User: A tryptophan on a strand, with arginines and phenylalanines around it, marks the site on my target, nuclear receptor-binding factor 2 from Bacteroidales. The binder is a 92-residue minibinder.

Target: MEVSLNRESDSLYVIRLNTDRPSHSTWKLPYPVYQFDYGDITGNGVPEIVVGVIKPTRFDPKPNKRLFIYRIADEAYIRPLWLGSRVAQPLEDFRIVREETPVRIRTMERERSGNFLIAEYIWRGFGLDFKRYLKREVEKREAVRILKH

Starting binder: MKYYRPDKNGEVVEVKIEDIKKKLKESIEKAKKAVPGFVPYLEKLYEKIKDVEDDDEENEDVYFAKNFVYNNAEEGDPEEIEEVIKLFEEEQ

Folding the sequences together gives this model.
């Protein structure tokens, strides 16, 4: 099973599921996208799709980075799993740590100082459960290194 | 079940059931105005936890309530709330 993300226009990204089965093989994202990743976040043996989007919220009219999670149902449908983007501090970037059980969502978040933290979350029930800080108050270059490690 | 999360200052704190009960009641009132279709699900959740006083109790409803309230119920966009309703309906 193959998943791709394509920019169809300045205002539209499309998630595409390439399978033998007909059905919901695409999902439209009318937002800027800054990150695309995947992993078996729920632990059911089928990878979820994770997309970083930029949009405003009701509580912050300035566009900010959010994390959306989609699941693949019946090997054919892309369906939302989680459209909540709240993490401990403003989100900058993320990576799915697929080598762990349970799979971890590793985030780079902006601290009030202007430095960064790296944290990990797991999926439990209807959202992300905070696991730990890997590092706090590091410069961006170091944060990117920890995020990718 | 005990549930820990970073607060607004980045400090990892325990989420207490009494704080969740308070926040959930507030969320119900907000939902009546913004997303009335969600109110029955929030009320069902409140009823499941209203008599729980022990944060250590092994109870998946308590854990869900703690997680849900902090992720969605008081600060979600309408789009996020609609998707949460869909997840509840599928879980029921």
């Amino acid at each position: 099973m193959e998943v791709s993300l394509n920019r169809e226009s300045d205002s539209l990204y499309v998630i595409r599921l390439n399978t033998d089965r007909p059905s919901h093989s695409t999902w439209k994202l009318p937002y800027p996208v800054y990150q695309f990743d995947y992993g078996d976040i729920t632990g059911n043996g089928v990878p979820e799709i994770v997309v970083g989007v930029i949009k405003p919220t009701r509580f912050d009219p300035k566009p900010n980075k959010r994390l959306f999670i989609y699941r693949i149902a019946d090997e054919a449908y892309i369906r939302p799993l989680w459209l909540g983007s709240r993490v401990a501090q403003p989100l900058e970037d993320f990576r799915i740590v697929r080598e762990e059980t349970p799979v971890r969502i590793r985030t780079m978040e902006r601290e009030r100082s202007g430095n960064f933290l790296i944290a990990e979350y797991i999926w439990r029930g209807f959202g992300l459960d905070f696991k730990r800080y890997l590092k706090r108050e590091v410069e961006k270059r170091e944060a990117v290194r920890i995020l990718k490690h | 079940m005990k549930y820990y999360r970073p607060d607004k200052n980045g400090e990892v704190v325990e989420v207490k059931i009494e704080d969740i009960k308070k926040k959930l009641k507030e969320s119900i009132e907000k939902a009546k105005k913004a997303v009335p279709g969600f109110v029955p699900y929030l009320e069902k959740l409140y009823e499941k936890i209203k008599d729980v006083e022990d944060d250590d109790e092994e109870n998946e409803d308590v854990y869900f309530a703690k997680n849900f309230v902090y992720n969605n119920a008081e600060e979600g966009d309408p789009e996020e709330i609609e998707e949460v309703i869909k997840l509840f309906e599928e879980e029921q």

Advisor: Every structure and binding outcome here is computed, with nothing measured. Each design is compared with the template, the best binder so far, which is initially your starting sequence.

User: Say whether I81L raises binding.

Advisor: It doesn't; predicted binding is about flat. Ile81, on the binder's fourth helix, only grazes the target's Arg58, and leucine makes no steady contact. The position seems too peripheral for side-chain branching to matter.

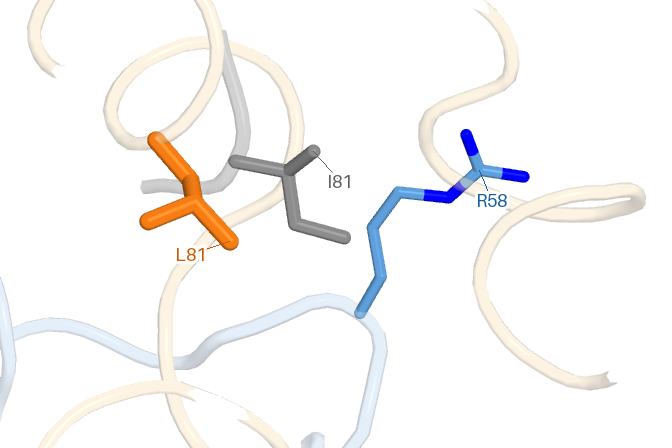
I81L near the target's Arg58, with the old side chain gray, the new one orange and target residues blue. Throughout, dashed lines are the polar contacts of just the one model drawn; a bond that most other predictions lack is treated as absent in the text.

User: What does N9W do to affinity for the target?

Advisor: It leaves predicted affinity about the same. The binder's loop residue Asn9 brushes the target's Gln89, Arg112 and Arg136, while tryptophan packs against Arg112. An indole can pair well with arginine, but here it brings no clear benefit, so the template stays.

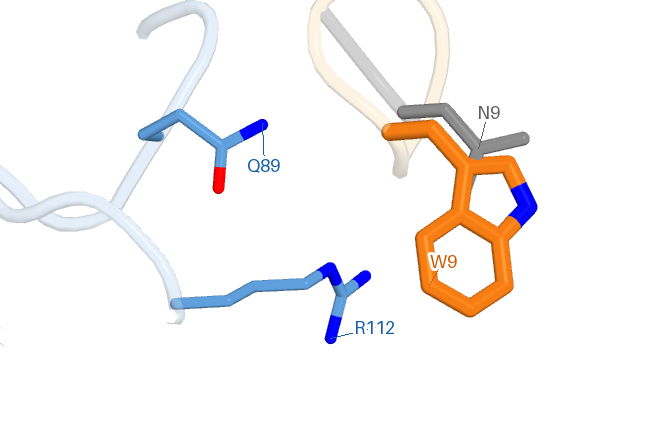
N9W with the target's Gln89 and Arg112.

User: Tell me whether D77Y leaves binding better or worse than the template's.

Advisor: Neither; modelled binding looks about equal. The binder's loop residue Asp77 forms a salt bridge with the target's Lys55, packs on Thr57 and hydrogen-bonds to the Arg58 backbone. Tyrosine gives these up, only skimming Arg58 and Phe59. New contacts from the binder's Arg5 to the target's Leu128 and Phe130 may compensate.

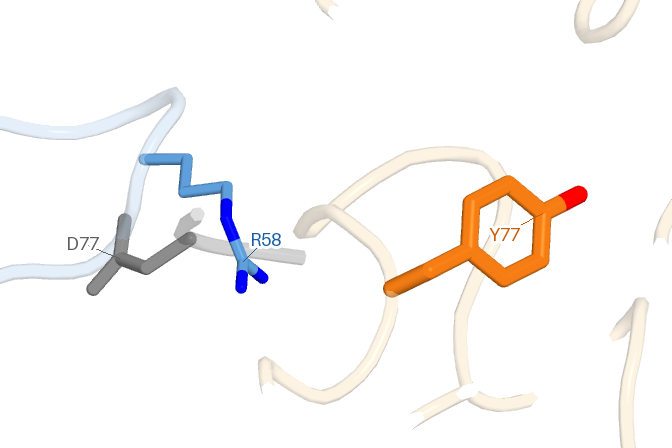
D77Y near the target's Arg58, with the old binder laid onto the new pose.

User: Does the E75R variant weaken or strengthen the association?

Advisor: It does neither appreciably in the prediction. Glu75, on the binder's third helix, packs on the target's Phe59 and Arg86 and forms a salt bridge with the latter. Arginine keeps only the packing on Arg86. Tolerating a charge reversal suggests that the bridge is dispensable in this template.

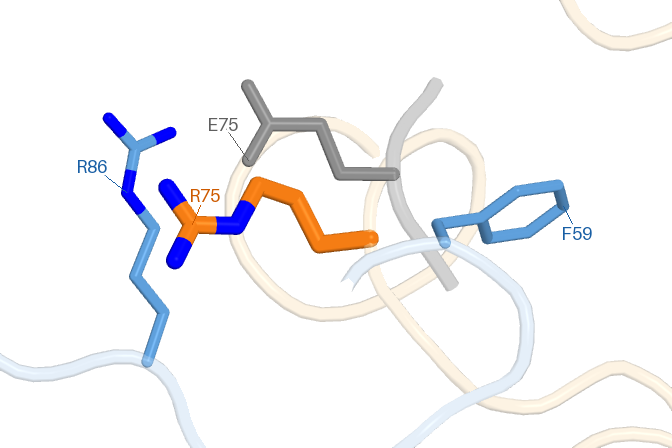
E75R with the target's Phe59 and Arg86.

User: Does P6D+E74R strengthen or weaken the complex?

Advisor: It weakens the predicted complex greatly, leaving no reliable binding arrangement. Pro6, on the binder's first strand, nestles against the target's Ala88, Phe130 and Tyr133, whereas Glu74 on the third helix hardly reaches the target's Phe59. Putting aspartate against that nonpolar patch is a plausible cause, but neither substitution is tested alone. Both are dropped.

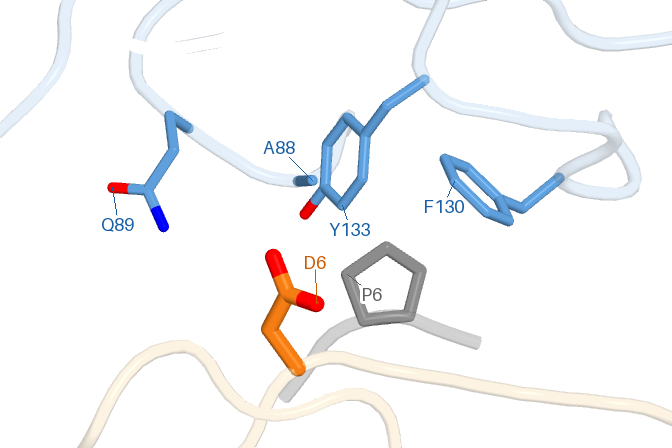
P6D with the target's Ala88, Gln89, Phe130 and Tyr133, the variant laid onto the earlier design's pose.

User: Say whether F88L raises binding.

Advisor: It doesn't; computed binding is essentially unchanged. Phe88, on the binder's fourth helix, lightly touches the target's Phe126, and leucine packs against it. An aromatic ring appears unnecessary here, though the template keeps it.

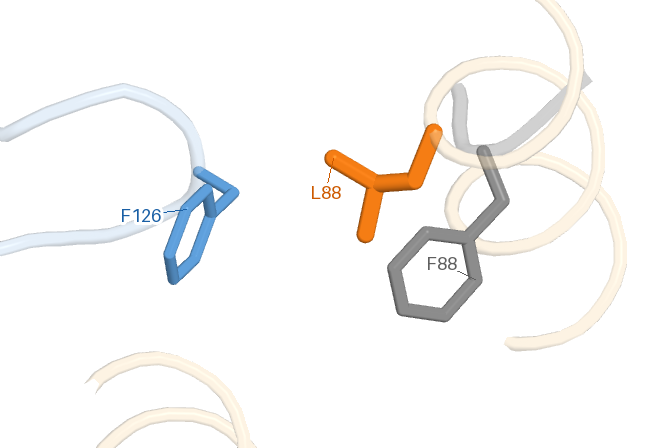
F88L beside the target's Phe126.

User: What does N72Y+P78F do to affinity?

Advisor: It raises predicted affinity. Asn72, on the binder's third helix, packs on the target's Trp82. Tyrosine extends that packing to Leu83 and Gly84 and hydrogen-bonds to Trp82 and the Leu83 backbone. On the binder's fourth helix, Pro78 has no steady contact, and phenylalanine just reaches the target's Phe59. Tyrosine's broad ring and polar tip look well suited to this strand and loop, but the gain belongs to the pair. This design becomes the template.

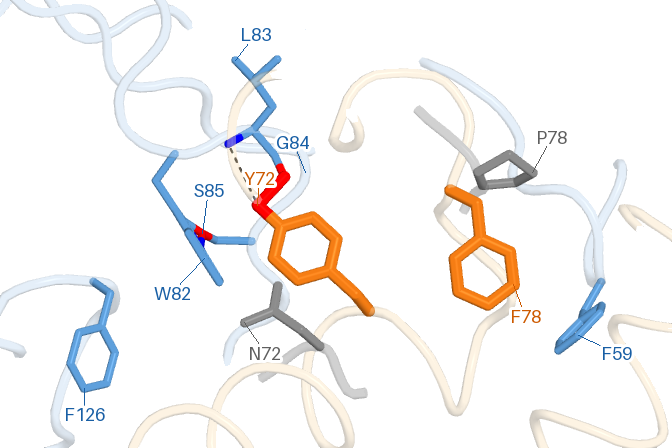
N72Y+P78F with the target's Phe59, Trp82, Leu83, Gly84, Ser85 and Phe126.

User: Tell me whether F88W makes binding better or worse.

Advisor: Neither; predicted binding roughly matches the new template's. Tryptophan packs on the target's Phe126, which the binder's Phe88 only grazes. The larger ring fits without a clear reward.

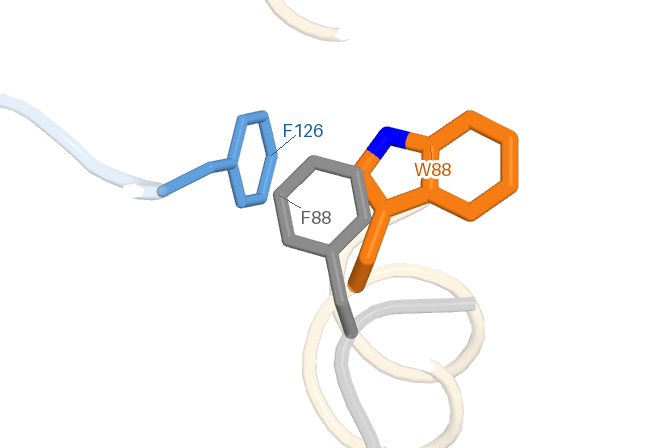
F88W beside the target's Phe126.

User: Does the A73Y variant weaken or strengthen the association?

Advisor: It does neither to any clear degree in the model. Ala73, on the binder's third helix, brushes the target's Phe59, while tyrosine finds no steady partner. Elsewhere, the binder's Glu11 gains a salt bridge with the target's Arg136, and its Tyr63 loses a hydrogen bond to the target's Asp129. Such changes may cancel, and the template stands.

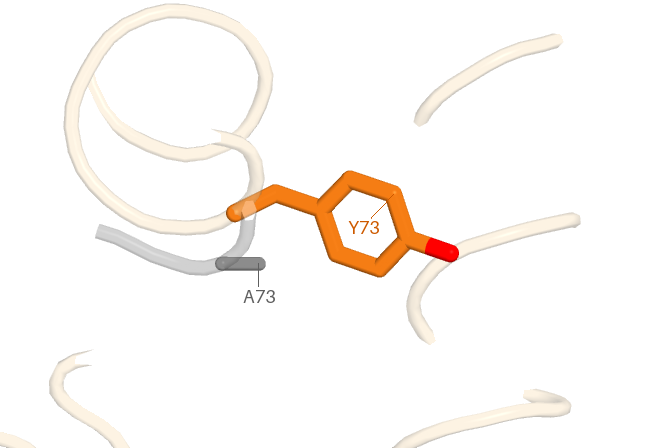
A73Y, with no target residue close enough to be drawn.

User: Does A34K strengthen or weaken the complex?

Advisor: It does neither, with predicted binding about level. Ala34, on the binder's first helix, packs on the target's Phe59 and hydrogen-bonds through its backbone to Arg58. Lysine keeps the packing, perhaps through its hydrocarbon stem, but loses the bond. Alanine stays.

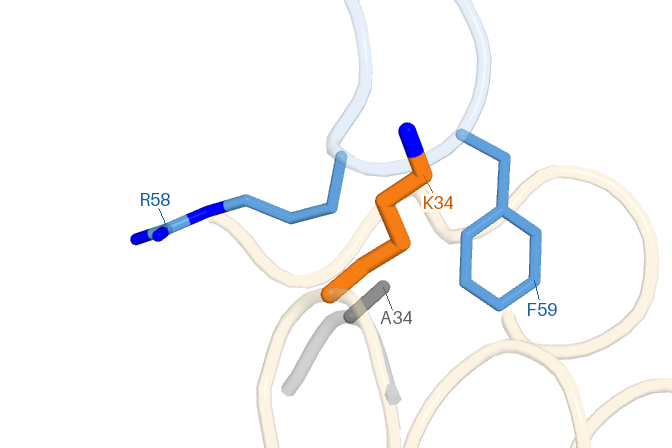
A34K with the target's Arg58 and Phe59.

User: Say whether Y3S+F78M raises binding.

Advisor: It doesn't; it lowers predicted binding. The binder's loop residue Tyr3 skims the target's Leu128 and Asp129, and serine makes no steady contact. Methionine at 78 trades a light touch on the target's Phe59 for one on Arg58. The binder's Glu75 also loses a salt bridge to the target's Arg66. Either lost ring might help position the binder, but these faint contacts don't settle the cause. Neither substitution is kept.

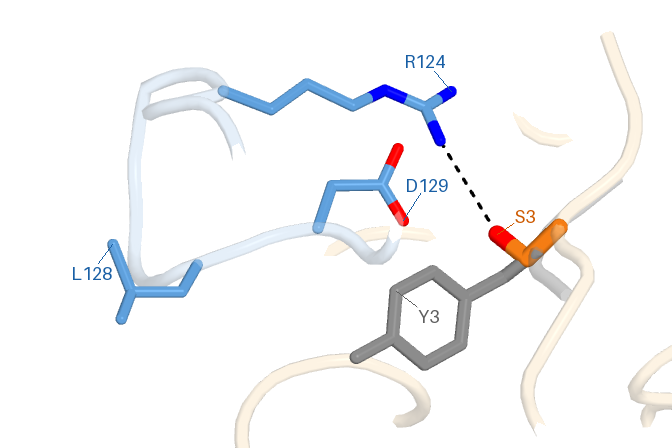
Y3S with the target's Arg124, Leu128 and Asp129.

User: What does F88Y do to affinity?

Advisor: It leaves computed affinity much as it is. Tyrosine packs on the target's Phe126, where phenylalanine makes only glancing contact. As with leucine and tryptophan, closer packing from binder position 88 earns nothing evident.

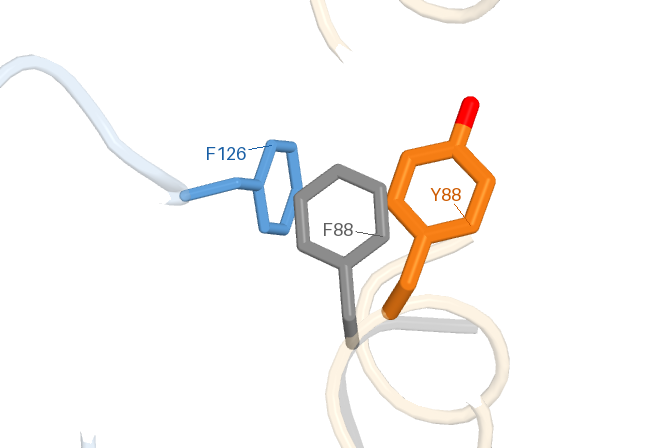
F88Y beside the target's Phe126.

User: Tell me whether F64K leaves binding better or worse than the template's.

Advisor: Better, according to the prediction. Phe64, on the binder's third helix, packs on the target's Phe126, and so does lysine. The pose shifts, however: the binder's Tyr4 now packs on the target's Phe130 and Lys131 and hydrogen-bonds to the Lys131 backbone, while other contacts go, including the binder's Lys8 bond to the target's Gln89. A slimmer, flexible side chain may let the binder settle differently. F64K joins the template.

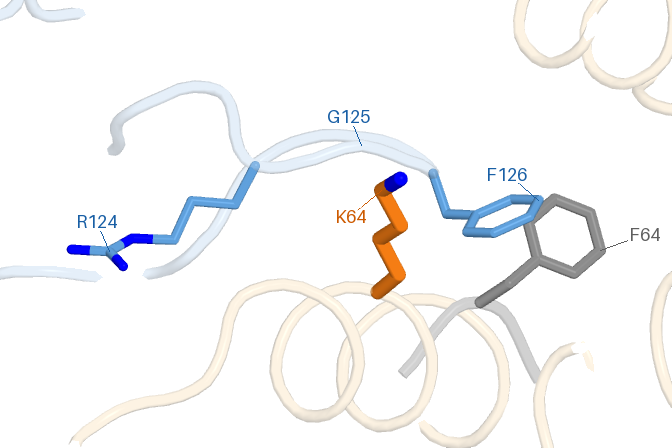
F64K with the target's Arg124, Gly125 and Phe126.

User: Does the V12I+Y72F variant weaken or strengthen the association?

Advisor: It weakens the modelled association. On the binder's second strand, isoleucine packs on the target's Phe130 and Tyr133 just as Val12 does. Phenylalanine likewise keeps Tyr72's packing on the target's Trp82 and Gly84. The contacts therefore don't explain the loss. Extra bulk at 12 or the missing hydroxyl at 72 could matter, and the template keeps both residues.

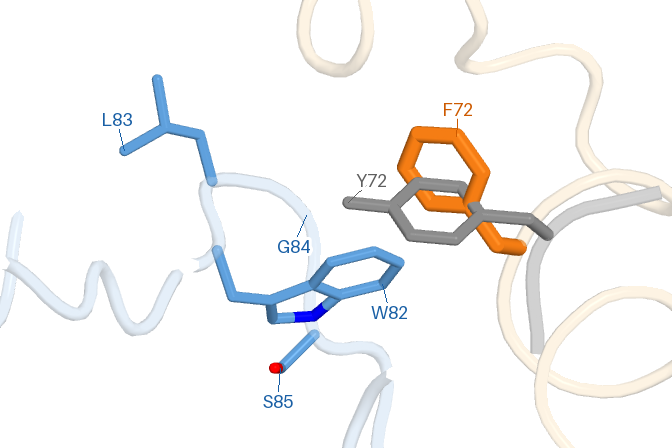
Y72F with the target's Trp82, Leu83, Gly84 and Ser85.

User: Does E83I strengthen or weaken the complex?

Advisor: It strengthens the predicted complex. Glu83, on the binder's fourth helix, only grazes the target's Pro80, as does isoleucine, so direct contact offers little explanation. Elsewhere, the binder's Tyr72 gains packing on the target's Leu83, and its Glu60 and Asn67 gain contacts with the target's Gly125 and Gly127, while some packing on Phe126 and Asp129 goes. Removing a charge beside a nonpolar proline may improve the seating. E83I is carried forward.

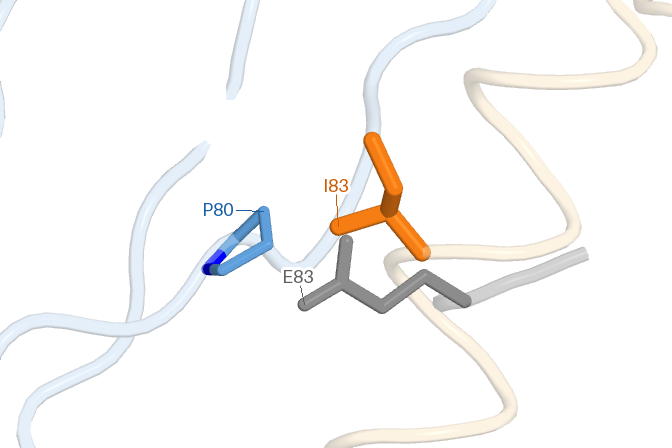
E83I beside the target's Pro80.

User: Say whether N67R+D77E raises binding.

Advisor: It doesn't; it sharply lowers predicted binding. Asn67, on the binder's third helix, hydrogen-bonds to the backbone of the target's Gly125 and Phe126. Arginine loses the Gly125 bond but gains a salt bridge with Asp129. The binder's Asp77 now hydrogen-bonds to the target's Ser85, and glutamate exchanges that for a Lys55 salt bridge and packing on Thr57. The shorter side chains may fit these loops more precisely, though the loss can't be assigned to either substitution. The template is unchanged.

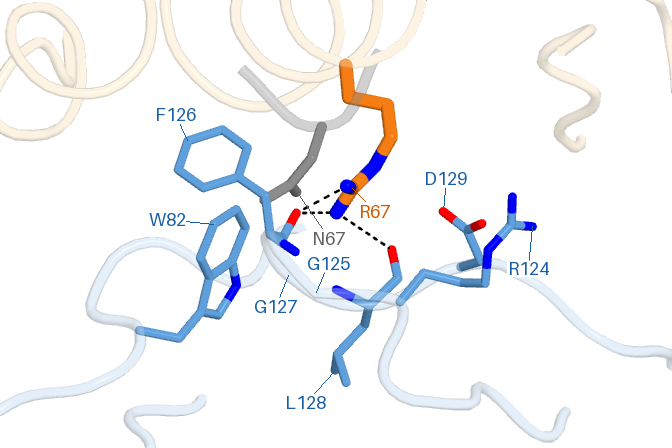
N67R with the target's Trp82, Arg124, Gly125, Phe126, Gly127, Leu128 and Asp129.

User: What does Y70L do to affinity?

Advisor: It greatly reduces predicted affinity. Tyr70, on the binder's third helix, scarcely touches the target's Arg86, and the same goes for leucine. Farther off, the binder's Glu58, Glu60 and Tyr63 lose contacts with the target's Arg124, Gly125 and Asp129, respectively, while the binder's amino terminus gains some in that region. Tyrosine may support the binder's own fold or orientation, and it stays.

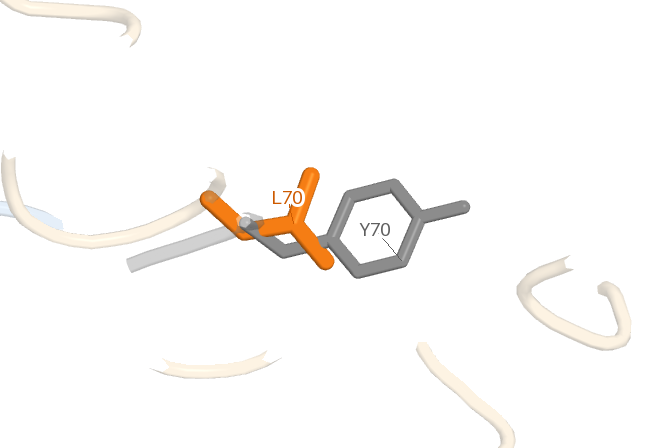
Y70L, with no target residue near enough to be shown.

User: Tell me whether A34L makes binding better or worse.

Advisor: Worse, in the prediction. In this template the binder's Ala34 just brushes the target's Arg58, and leucine has no steady contact. The binder's Glu60, Lys64 and Asn67 lose contacts with the target's Gly125 and Gly127. Lysine is tolerated here in an earlier template, so size alone is a poor explanation; leucine's branching or the changed pose may matter. Alanine is retained.

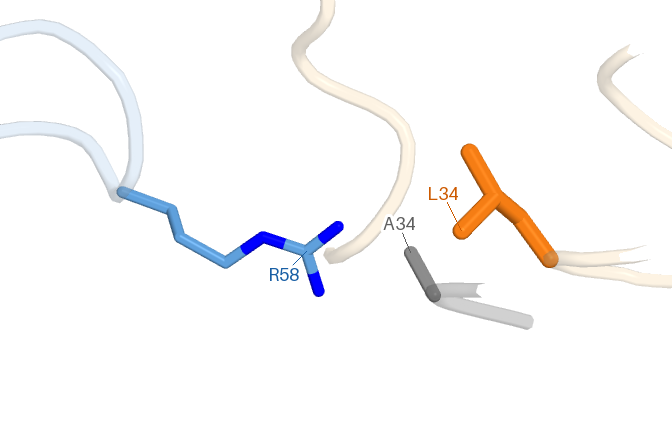
A34L near the target's Arg58.

User: Which design is best overall?

Advisor: The one carrying F64K+N72Y+P78F+E83I. Its predicted binding is far better than the starting binder's, and its interface is modelled with confidence.

Final binder: MKYYRPDKNGEVVEVKIEDIKKKLKESIEKAKKAVPGFVPYLEKLYEKIKDVEDDDEENEDVYKAKNFVYNYAEEGDFEEIEIVIKLFEEEQ

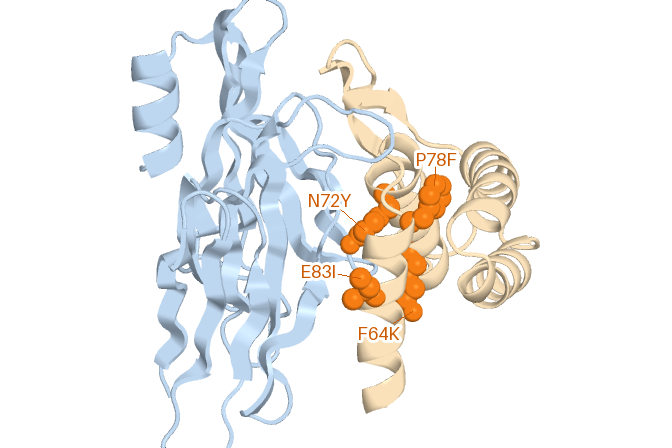
The whole final complex, with the target pale blue, the binder pale orange and side chains that differ from the start as orange spheres.

User: What does this target want from a binder?

Advisor: The predictions favor nonpolar packing on the target's aromatic patches, supported by hydrogen bonds to its loops. The binder's Tyr4, Pro6 and Val12 cover the patch around the target's Phe130 and Tyr133. The binder's Tyr72 lies across the target's Trp82, Leu83 and Gly84, with Phe78 against the target's Phe59. Short polar side chains at binder positions 67 and 77 bond to the target's Gly125–Phe126 backbone and Ser85.

Acidic binder residues meet the target's basic ones, with Glu58 and Glu60 at the target's Arg124, and Glu74 and Glu75 at its Arg86, although not every bridge appears essential. The models also favor lysine at binder position 64, isoleucine at 83 and tyrosine at 70, apparently through indirect effects. Position 88 accepts several large side chains.

The substitutions to avoid are Y70L and A34L, along with the pairs P6D+E74R, N67R+D77E, V12I+Y72F and Y3S+F78M, whose individual effects remain unresolved. Adding a ring or a salt bridge is not enough on its own: the predictions favor changes that keep the whole binder well seated.